Nanobody changes against a DUF2922 domain-containing protein from Synergistales

Target sequence: MKTLRLKFGTADGKNRTLSLRYARQDATEEEVRTAMQAIIDNNIFIKGLVSILGAELVETSVTTLIEE

Starting nanobody: QVQLVESGGGLVQPGGSLRLSCAASGSTYVYLLVGWYRQAPGKQRELVAHIESDGDTDYADSVKGRFTISRDNAKNTVYLQMNSLKPEDTAVYYCNEYGFIFGGGSARLVSGNASWGQGTQVTVSS

A model of the two together, with the target as the first chain:
Amino acid sequence: MKTLRLKFGTADGKNRTLSLRYARQDATEEEVRTAMQAIIDNNIFIKGLVSILGAELVETSVTTLIEE
Amino acid sequence: QVQLVESGGGLVQPGGSLRLSCAASGSTYVYLLVGWYRQAPGKQRELVAHIESDGDTDYADSVKGRFTISRDNAKNTVYLQMNSLKPEDTAVYYCNEYGFIFGGGSARLVSGNASWGQGTQVTVSS
């Protein structure tokens, strides 16, 4: 399970990061940029998101060394 | 597709309280948020509150301090607790879930209530 972190500029000049649970193996820049632009264009948040500032795909892995 | 069922509306006096429920029945999307909307007669539908997948919330100025959105993950249900109700809160209330389908070098925004079904009526009257 990965987390897709999306960073936006807000209409009031601040920023906001959204964290999405992302079950897919990979994401391309084009896919993520398209999603972020759709969020902006459809005004689905109360505080307006107006610009794309960045995105990260975060993965945590666990290697079990001892299992009793 | 996600199926959303709103409930909990009713008739209350000014100053009263109601709790609306939005039960989801499944999703194959990358989940983004659930929002509560309302539409009064002769007015446009407005977003009053939303809760994101990480639990962050936001509210329209007209309801801040009176409404609280929350999620019970075990029941896959989102609630809108409405306190100190006013006649201007009278409307049909709808919930909607947004998410994305990724693939093919693109992403598509999807909505669980794209047709804006029946909703739940809230009436605040003396």
């Amino acid at each position: 399970m990965k987390t897709l972190r999306l960073k936006f500029g807000t209409a009031d000049g601040k920023n906001r990061t959204l964290s999405l649970r992302y079950a897919r193996q990979d994401a391309t820049e084009e896919e993520v940029r398209t999603a972020m632009q759709a969020i902006i264009d459809n005004n689905i948040f109360i505080k307006g998101l107006v610009s794309i500032l960045g995105a990260e795909l975060v993965e945590t892995s666990v290697t079990t060394l001892i299992e009793e | 597709q996600v199926q959303l069922v709103e409930s909990g509306g009713g008739l209350v006096q000014p100053g009263g309280s109601l709790r609306l429920s939005c039960a989801a029945s499944g999703s194959t999307y990358v989940y983004l948020l659930v929002g509560w909307y309302r539409q009064a007669p002769g007015k446009q539908r407005e977003l009053v509150a939303h809760i994101e997948s990480d639990g962050d919330t936001d509210y329209a100025d007209s309801v801040k301090g009176r409404f609280t959105i929350s999620r019970d993950n075990a029941k896959n249900t989102v609630y809108l607790q409405m306190n100190s109700l006013k006649p201007e809160d009278t409307a049909v209330y709808y919930c909607n879930e947004y998410g994305f389908i990724f693939g093919g070098g693109s992403a598509r925004l999807v909505s669980g209530n794209a047709s804006w079904g029946q909703g739940t009526q809230v009436t605040v009257s003396s």

The site spans the target's strand from Arg16 to Tyr22, a helix carrying Glu31, Ala35 and Ile39, and a hydrophobic loop of Ile44, Phe45 and Ile46. Every structure and outcome here is computed, and none is confirmed by experiment. Numbering runs sequentially along each chain, not by an antibody scheme. All changes are in the binder, and each mutant is made from and compared with the baseline, the best design so far.

1. What does Val30Phe + Phe100Ile do to the starting design? Prediction: the pair is harmless, and the baseline stays. In CDR1, the larger Phe30 gives up the target's Leu20 but extends along Arg21 to Arg24. In CDR3, Ile100 keeps the target's Ala35 and Ile39 and loses Ala38. Gains and losses may cancel.

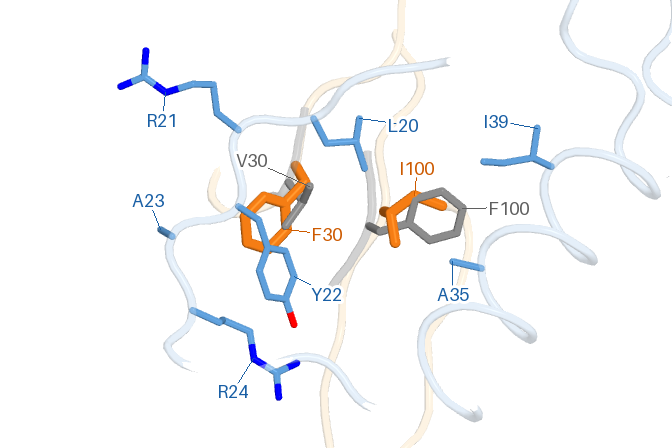
Val30Phe + Phe100Ile near target Leu20 to Arg24, Ala35 and Ile39, with old side chains gray, new ones orange and target residues blue. Only one of the repeated predictions is pictured each time, with dashes for its possible hydrogen bonds; the description keeps to bonds found in a majority of the models.

2. How does Leu32Phe + Asp58Glu fare? Prediction: it binds about as well, leaving the baseline in place. Phe32 keeps leucine's hydrophobic partners on the target and adds Leu18, while the longer Glu58 forms a salt bridge with target Arg16. Possibly offsetting this, the binder's Val30 and Ser53 lose their hold on the strand.

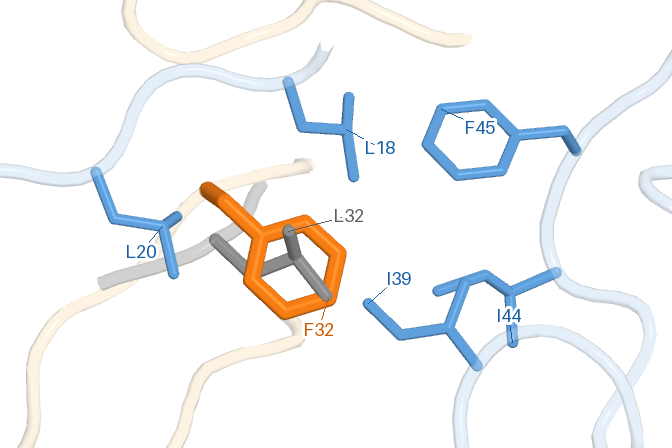
Leu32Phe with target Leu18, Leu20, Ile39, Ile44 and Phe45.

3. What about Leu32Gln + Phe100Leu? Prediction: harmless, so the baseline is unchanged. Polar Gln32 makes no steady contact, and Leu100 touches only target Ala35. The binder's Tyr31 now lies against target Leu18 and Leu20, which may compensate.

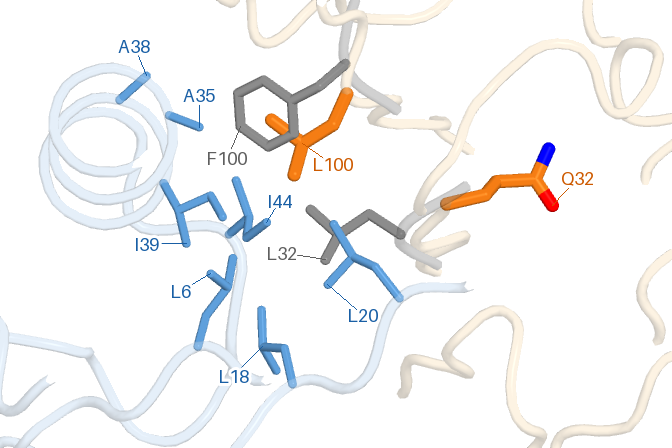
Leu32Gln + Phe100Leu with target Leu18, Leu20, Ala35, Ile39 and Ile44.

4. Where does Val34Met + Phe100Leu lead? Prediction: to a far better binder, which becomes the baseline. Leu100 rests on target Ala35 and Ile39 without phenylalanine's Ala38 contact, and neither valine nor methionine at 34 steadily touches the target. These contacts do not explain the gain. Leucine may fit the helix better, or Met34 may act within the nanobody.

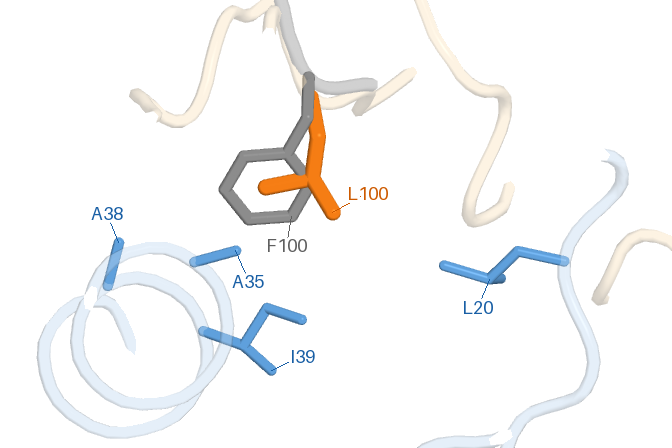
Phe100Leu with target Leu20, Ala35, Ala38 and Ile39.

5. What follows from Leu33Ile + His50Asn? Prediction: a poorer binder, so the baseline holds. Ile33 meets target Ile44 and Phe45 just as leucine does. In CDR2, Asn50 preserves histidine's hydrogen bond to the target's Ile46 backbone but loses Phe45. The missing ring may matter, despite a new salt bridge from binder Asp56 to target Arg16.

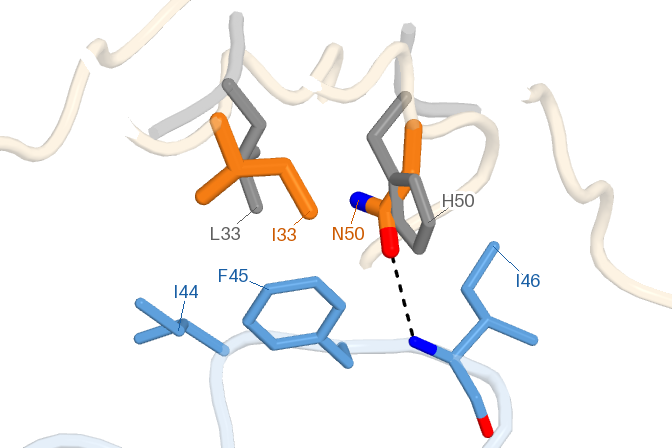
Leu33Ile + His50Asn with target Ile44, Phe45 and Ile46.

6. How does Tyr31Lys + Asp54Gln compare? Prediction: it is helpful, and both changes join the baseline. Lys31, like tyrosine, only grazes target Leu20. Where Asp54 has no steady contact, the longer Gln54 lies against target Ser19 and hydrogen-bonds to its backbone. That bond is a plausible contributor, but the two changes arrive together.

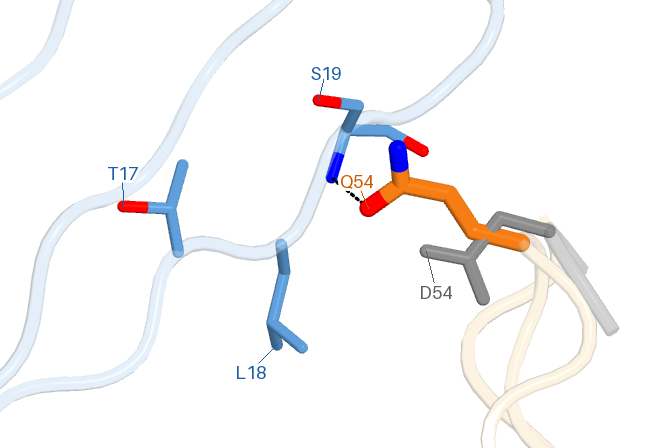
Asp54Gln with target Thr17, Leu18 and Ser19.

7. What is the effect of Ser53Gly + Leu109Tyr? Prediction: very harmful, and neither change is kept. Glycine lacks serine's hydroxyl, and the bond to the target's Ser19 backbone disappears. Tyr109 retains leucine's partners, target Asn42 and Ile44, but the binder's Phe102 loses packing against Arg24 and Glu31. The lost bond or the added bulk could be responsible.

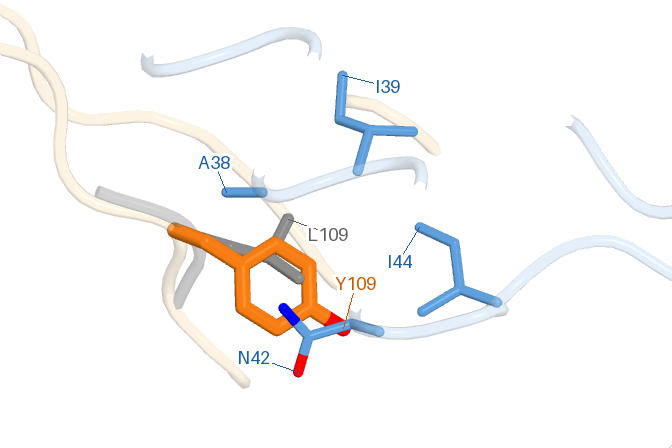
Leu109Tyr with target Ala38, Ile39, Asn42 and Ile44.

8. And Leu33Tyr + Gly105Ser? Prediction: this mutant is a poorer binder and is set aside. Tyr33 keeps leucine's contacts and adds a hydrogen bond to the target's Ile44 backbone. Ser105, however, only brushes the helix, losing glycine's backbone bond to target Glu31. Glycine adopts backbone angles that other residues resist, which this loop may need.

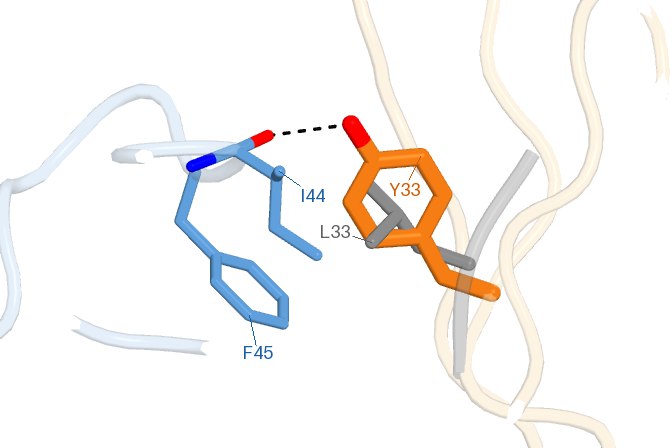
Leu33Tyr with target Ile44 and Phe45.

9. What happens with Glu52Phe + Gly105Lys? Prediction: the pair is harmful, so the baseline stands. Phe52 presses against target Arg16, Leu18 and Phe45, which glutamate only skims, but removes a negative charge near that arginine. Lys105 reaches target Glu30 and forfeits the backbone bond to Glu31, a possible cost shared with Ser105.

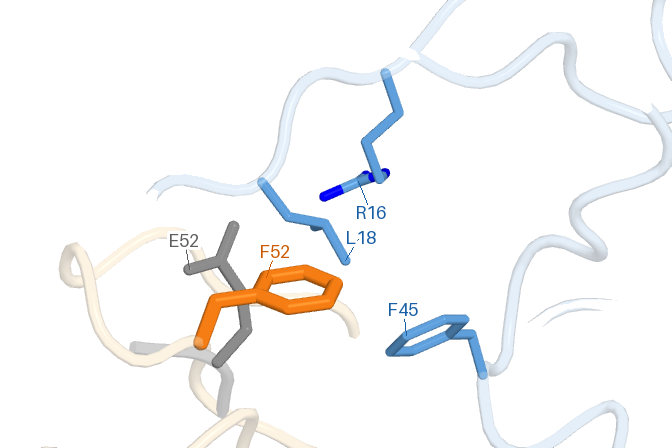
Glu52Phe with target Arg16, Leu18 and Phe45.

10. How does Tyr59Trp + Phe102Glu turn out? Prediction: a far poorer binder, not carried forward. Either ring at 59 scarcely reaches target Ile46. Phe102 nestles among target Leu4, Tyr22, Arg24, Glu31 and Ala35, whereas Glu102 contacts only Ala23, and the binder's Leu100 and Ala107 lose their helix contacts. A charge probably suits this partly hydrophobic niche badly.

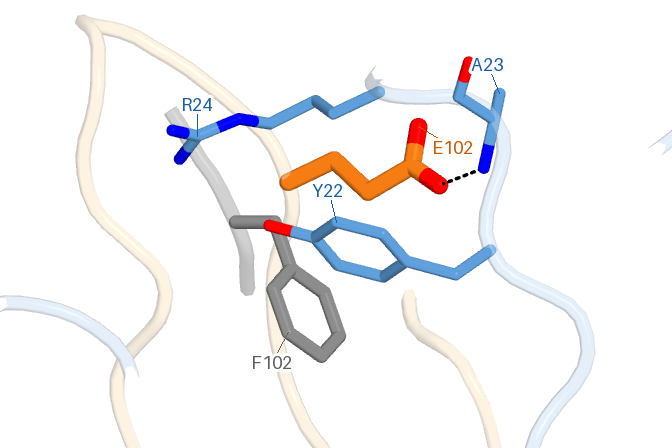
Phe102Glu with target Tyr22, Ala23 and Arg24, the old binder laid onto the new pose.

11. What comes of Asp58Asn + Leu109Ile? Prediction: it is strongly harmful, and the baseline remains. Uncharged Asn58 hydrogen-bonds to target Arg16 but loses Lys47. Ile109, branched nearer its backbone, trades target Ile44 for Ala38 and Ile39. Either the lost charge or the altered shape may account for the drop.

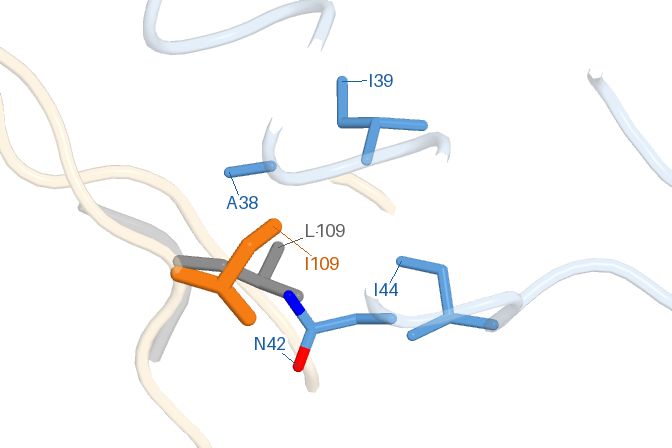
Leu109Ile with target Ala38, Ile39, Asn42 and Ile44.

12. What does Gln54Asp + Ser106Thr do? Prediction: it is harmless, and the baseline keeps Gln54 and Ser106. Restoring aspartate removes the bond to target Ser19, while Thr106, like serine, only grazes target Glu31 and Thr34. Unless threonine compensates, that bond matters less than mutant 6 suggests, and Lys31 may contribute to the earlier gain.

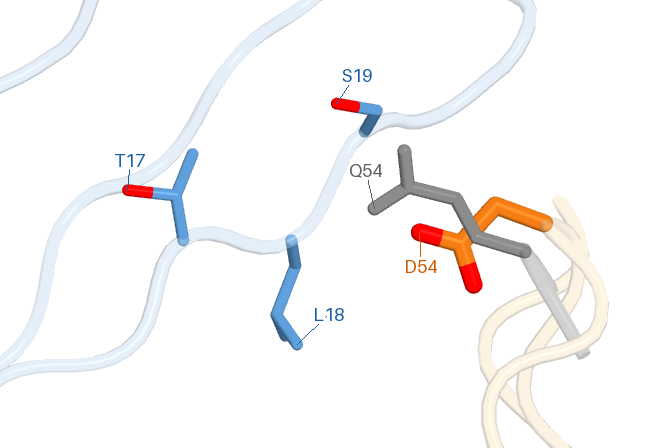
Gln54Asp with target Thr17, Leu18 and Ser19.

13. How about Leu33Val + Gly105Pro? Prediction: the mutant is a much poorer binder and is dropped. The shorter Val33 still meets target Ile44 and Phe45. Proline is rigid and has no backbone NH, and the bond to target Glu31 vanishes, as does the one from binder Ser53 to target Ser19. This fits a need for glycine at 105, though Val33 may share the cost.

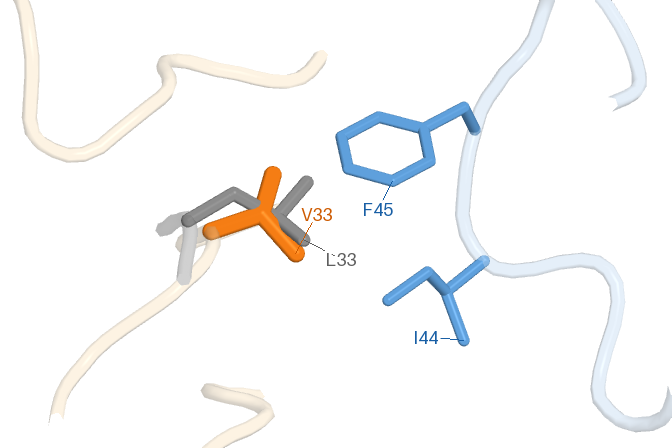
Leu33Val with target Ile44 and Phe45.

14. What results from His50Tyr + Asp58Gly? Prediction: a poorer binder, leaving the baseline as it is. Tyr50 covers target Phe45 and Ile46 but lacks histidine's backbone bond. Gly58 loses target Lys47 and hardly touches Ile46. Alongside Asn50, this suggests that histidine suits the loop by offering both a ring and a hydrogen bond, although neither change is tested alone.

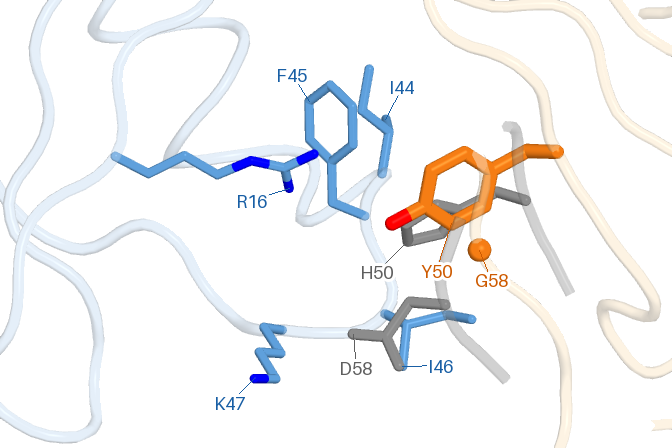
His50Tyr + Asp58Gly with target Arg16 and Ile44 to Lys47.

15. How does Leu100Phe + Ser106Asn perform? Prediction: harmful, so neither change stays. Phe100 regains target Ala38, and Asn106 remains as peripheral as serine. Elsewhere, binder Gln54 loses its bond to target Ser19, and Phe102 loses target Leu4. Together with mutant 4, this hints that leucine fits position 100 better, even though the ring reaches further.

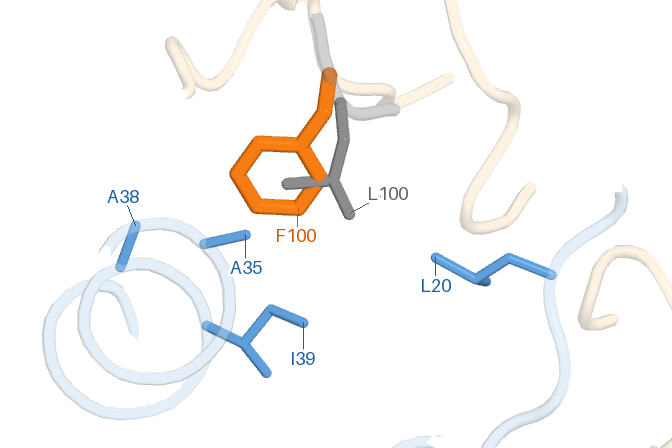
Leu100Phe with target Leu20, Ala35, Ala38 and Ile39.

16. What do we get from Asp56Gly + Phe102Leu? Prediction: an equally good binder, which does not replace the baseline. Gly56 gives up only a faint contact with target Arg16. Leu102 keeps target Tyr22 and Glu31, adds Ala27 and Val32 in place of phenylalanine's other partners, and moves its backbone bond from Arg24 to Tyr22. Compared with Glu102, this suggests that hydrophobicity matters more than a ring.

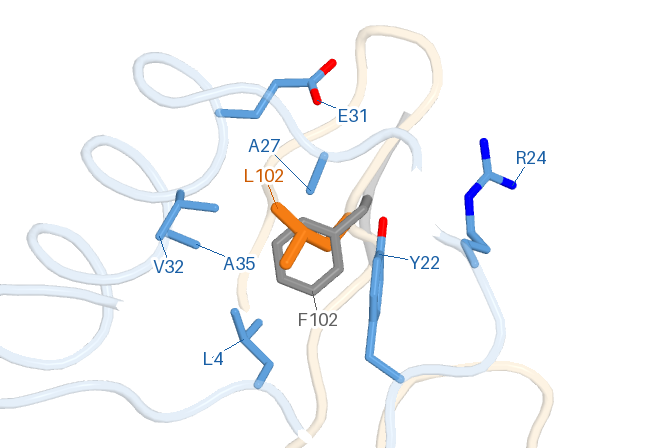
Phe102Leu with target Leu4, Tyr22, Arg24, Ala27, Glu31, Val32 and Ala35.

17. What does Leu32Glu + Tyr59Asn bring? Prediction: a far poorer binder, so the baseline is retained. Glu32 keeps target Leu20 but loses Ile39 and Ile44, while position 59 stays at the fringe of Ile46. Since neutral Gln32 is tolerated in mutant 3, charge in this hydrophobic patch is a likelier cause than polarity, though losing Tyr59 may also matter.

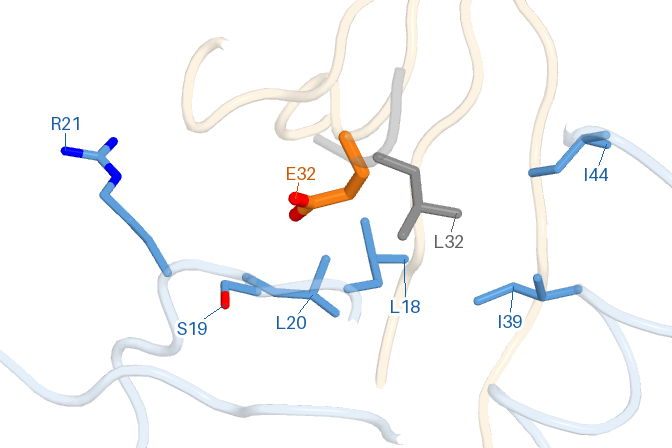
Leu32Glu with target Leu18 to Arg21, Ile39 and Ile44.

The best design is mutant 6, carrying Tyr31Lys + Val34Met + Asp54Gln + Phe100Leu. It is a far better predicted binder than the start, with a moderately confident modelled interface.

Final nanobody: QVQLVESGGGLVQPGGSLRLSCAASGSTYVKLLMGWYRQAPGKQRELVAHIESQGDTDYADSVKGRFTISRDNAKNTVYLQMNSLKPEDTAVYYCNEYGLIFGGGSARLVSGNASWGQGTQVTVSS

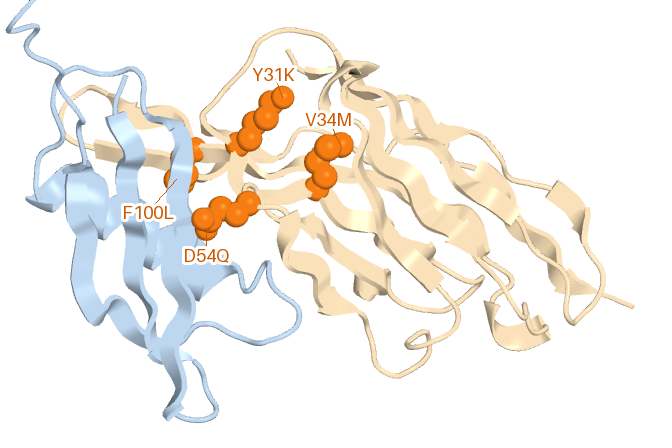
The final complex, with the target pale blue, the binder pale orange and side chains that differ from the start as orange spheres.

What does this target want? Because all changes come in pairs, preferences at single positions are inferences. The predictions favor hydrophobic cover for the target's helix and loop, with leucine at binder positions 33, 100 and 109, leucine or phenylalanine at 32 and 102, and Tyr98 against target Ile44. They also favor hydrogen bonds from binder His50 to the target's Ile46 backbone, from Ser53 to the Ser19 backbone, and from the Gly105 backbone to Glu31. An acidic residue at 58 appears to suit the target's nearby Arg16 and Lys47. Lys31, Met34 and Gln54 are worth keeping, though their separate roles are unresolved.

The predictions argue against glutamate at 32 or 102, against replacing His50 or Gly105, and against assuming that a bigger side chain or an extra contact makes a better binder.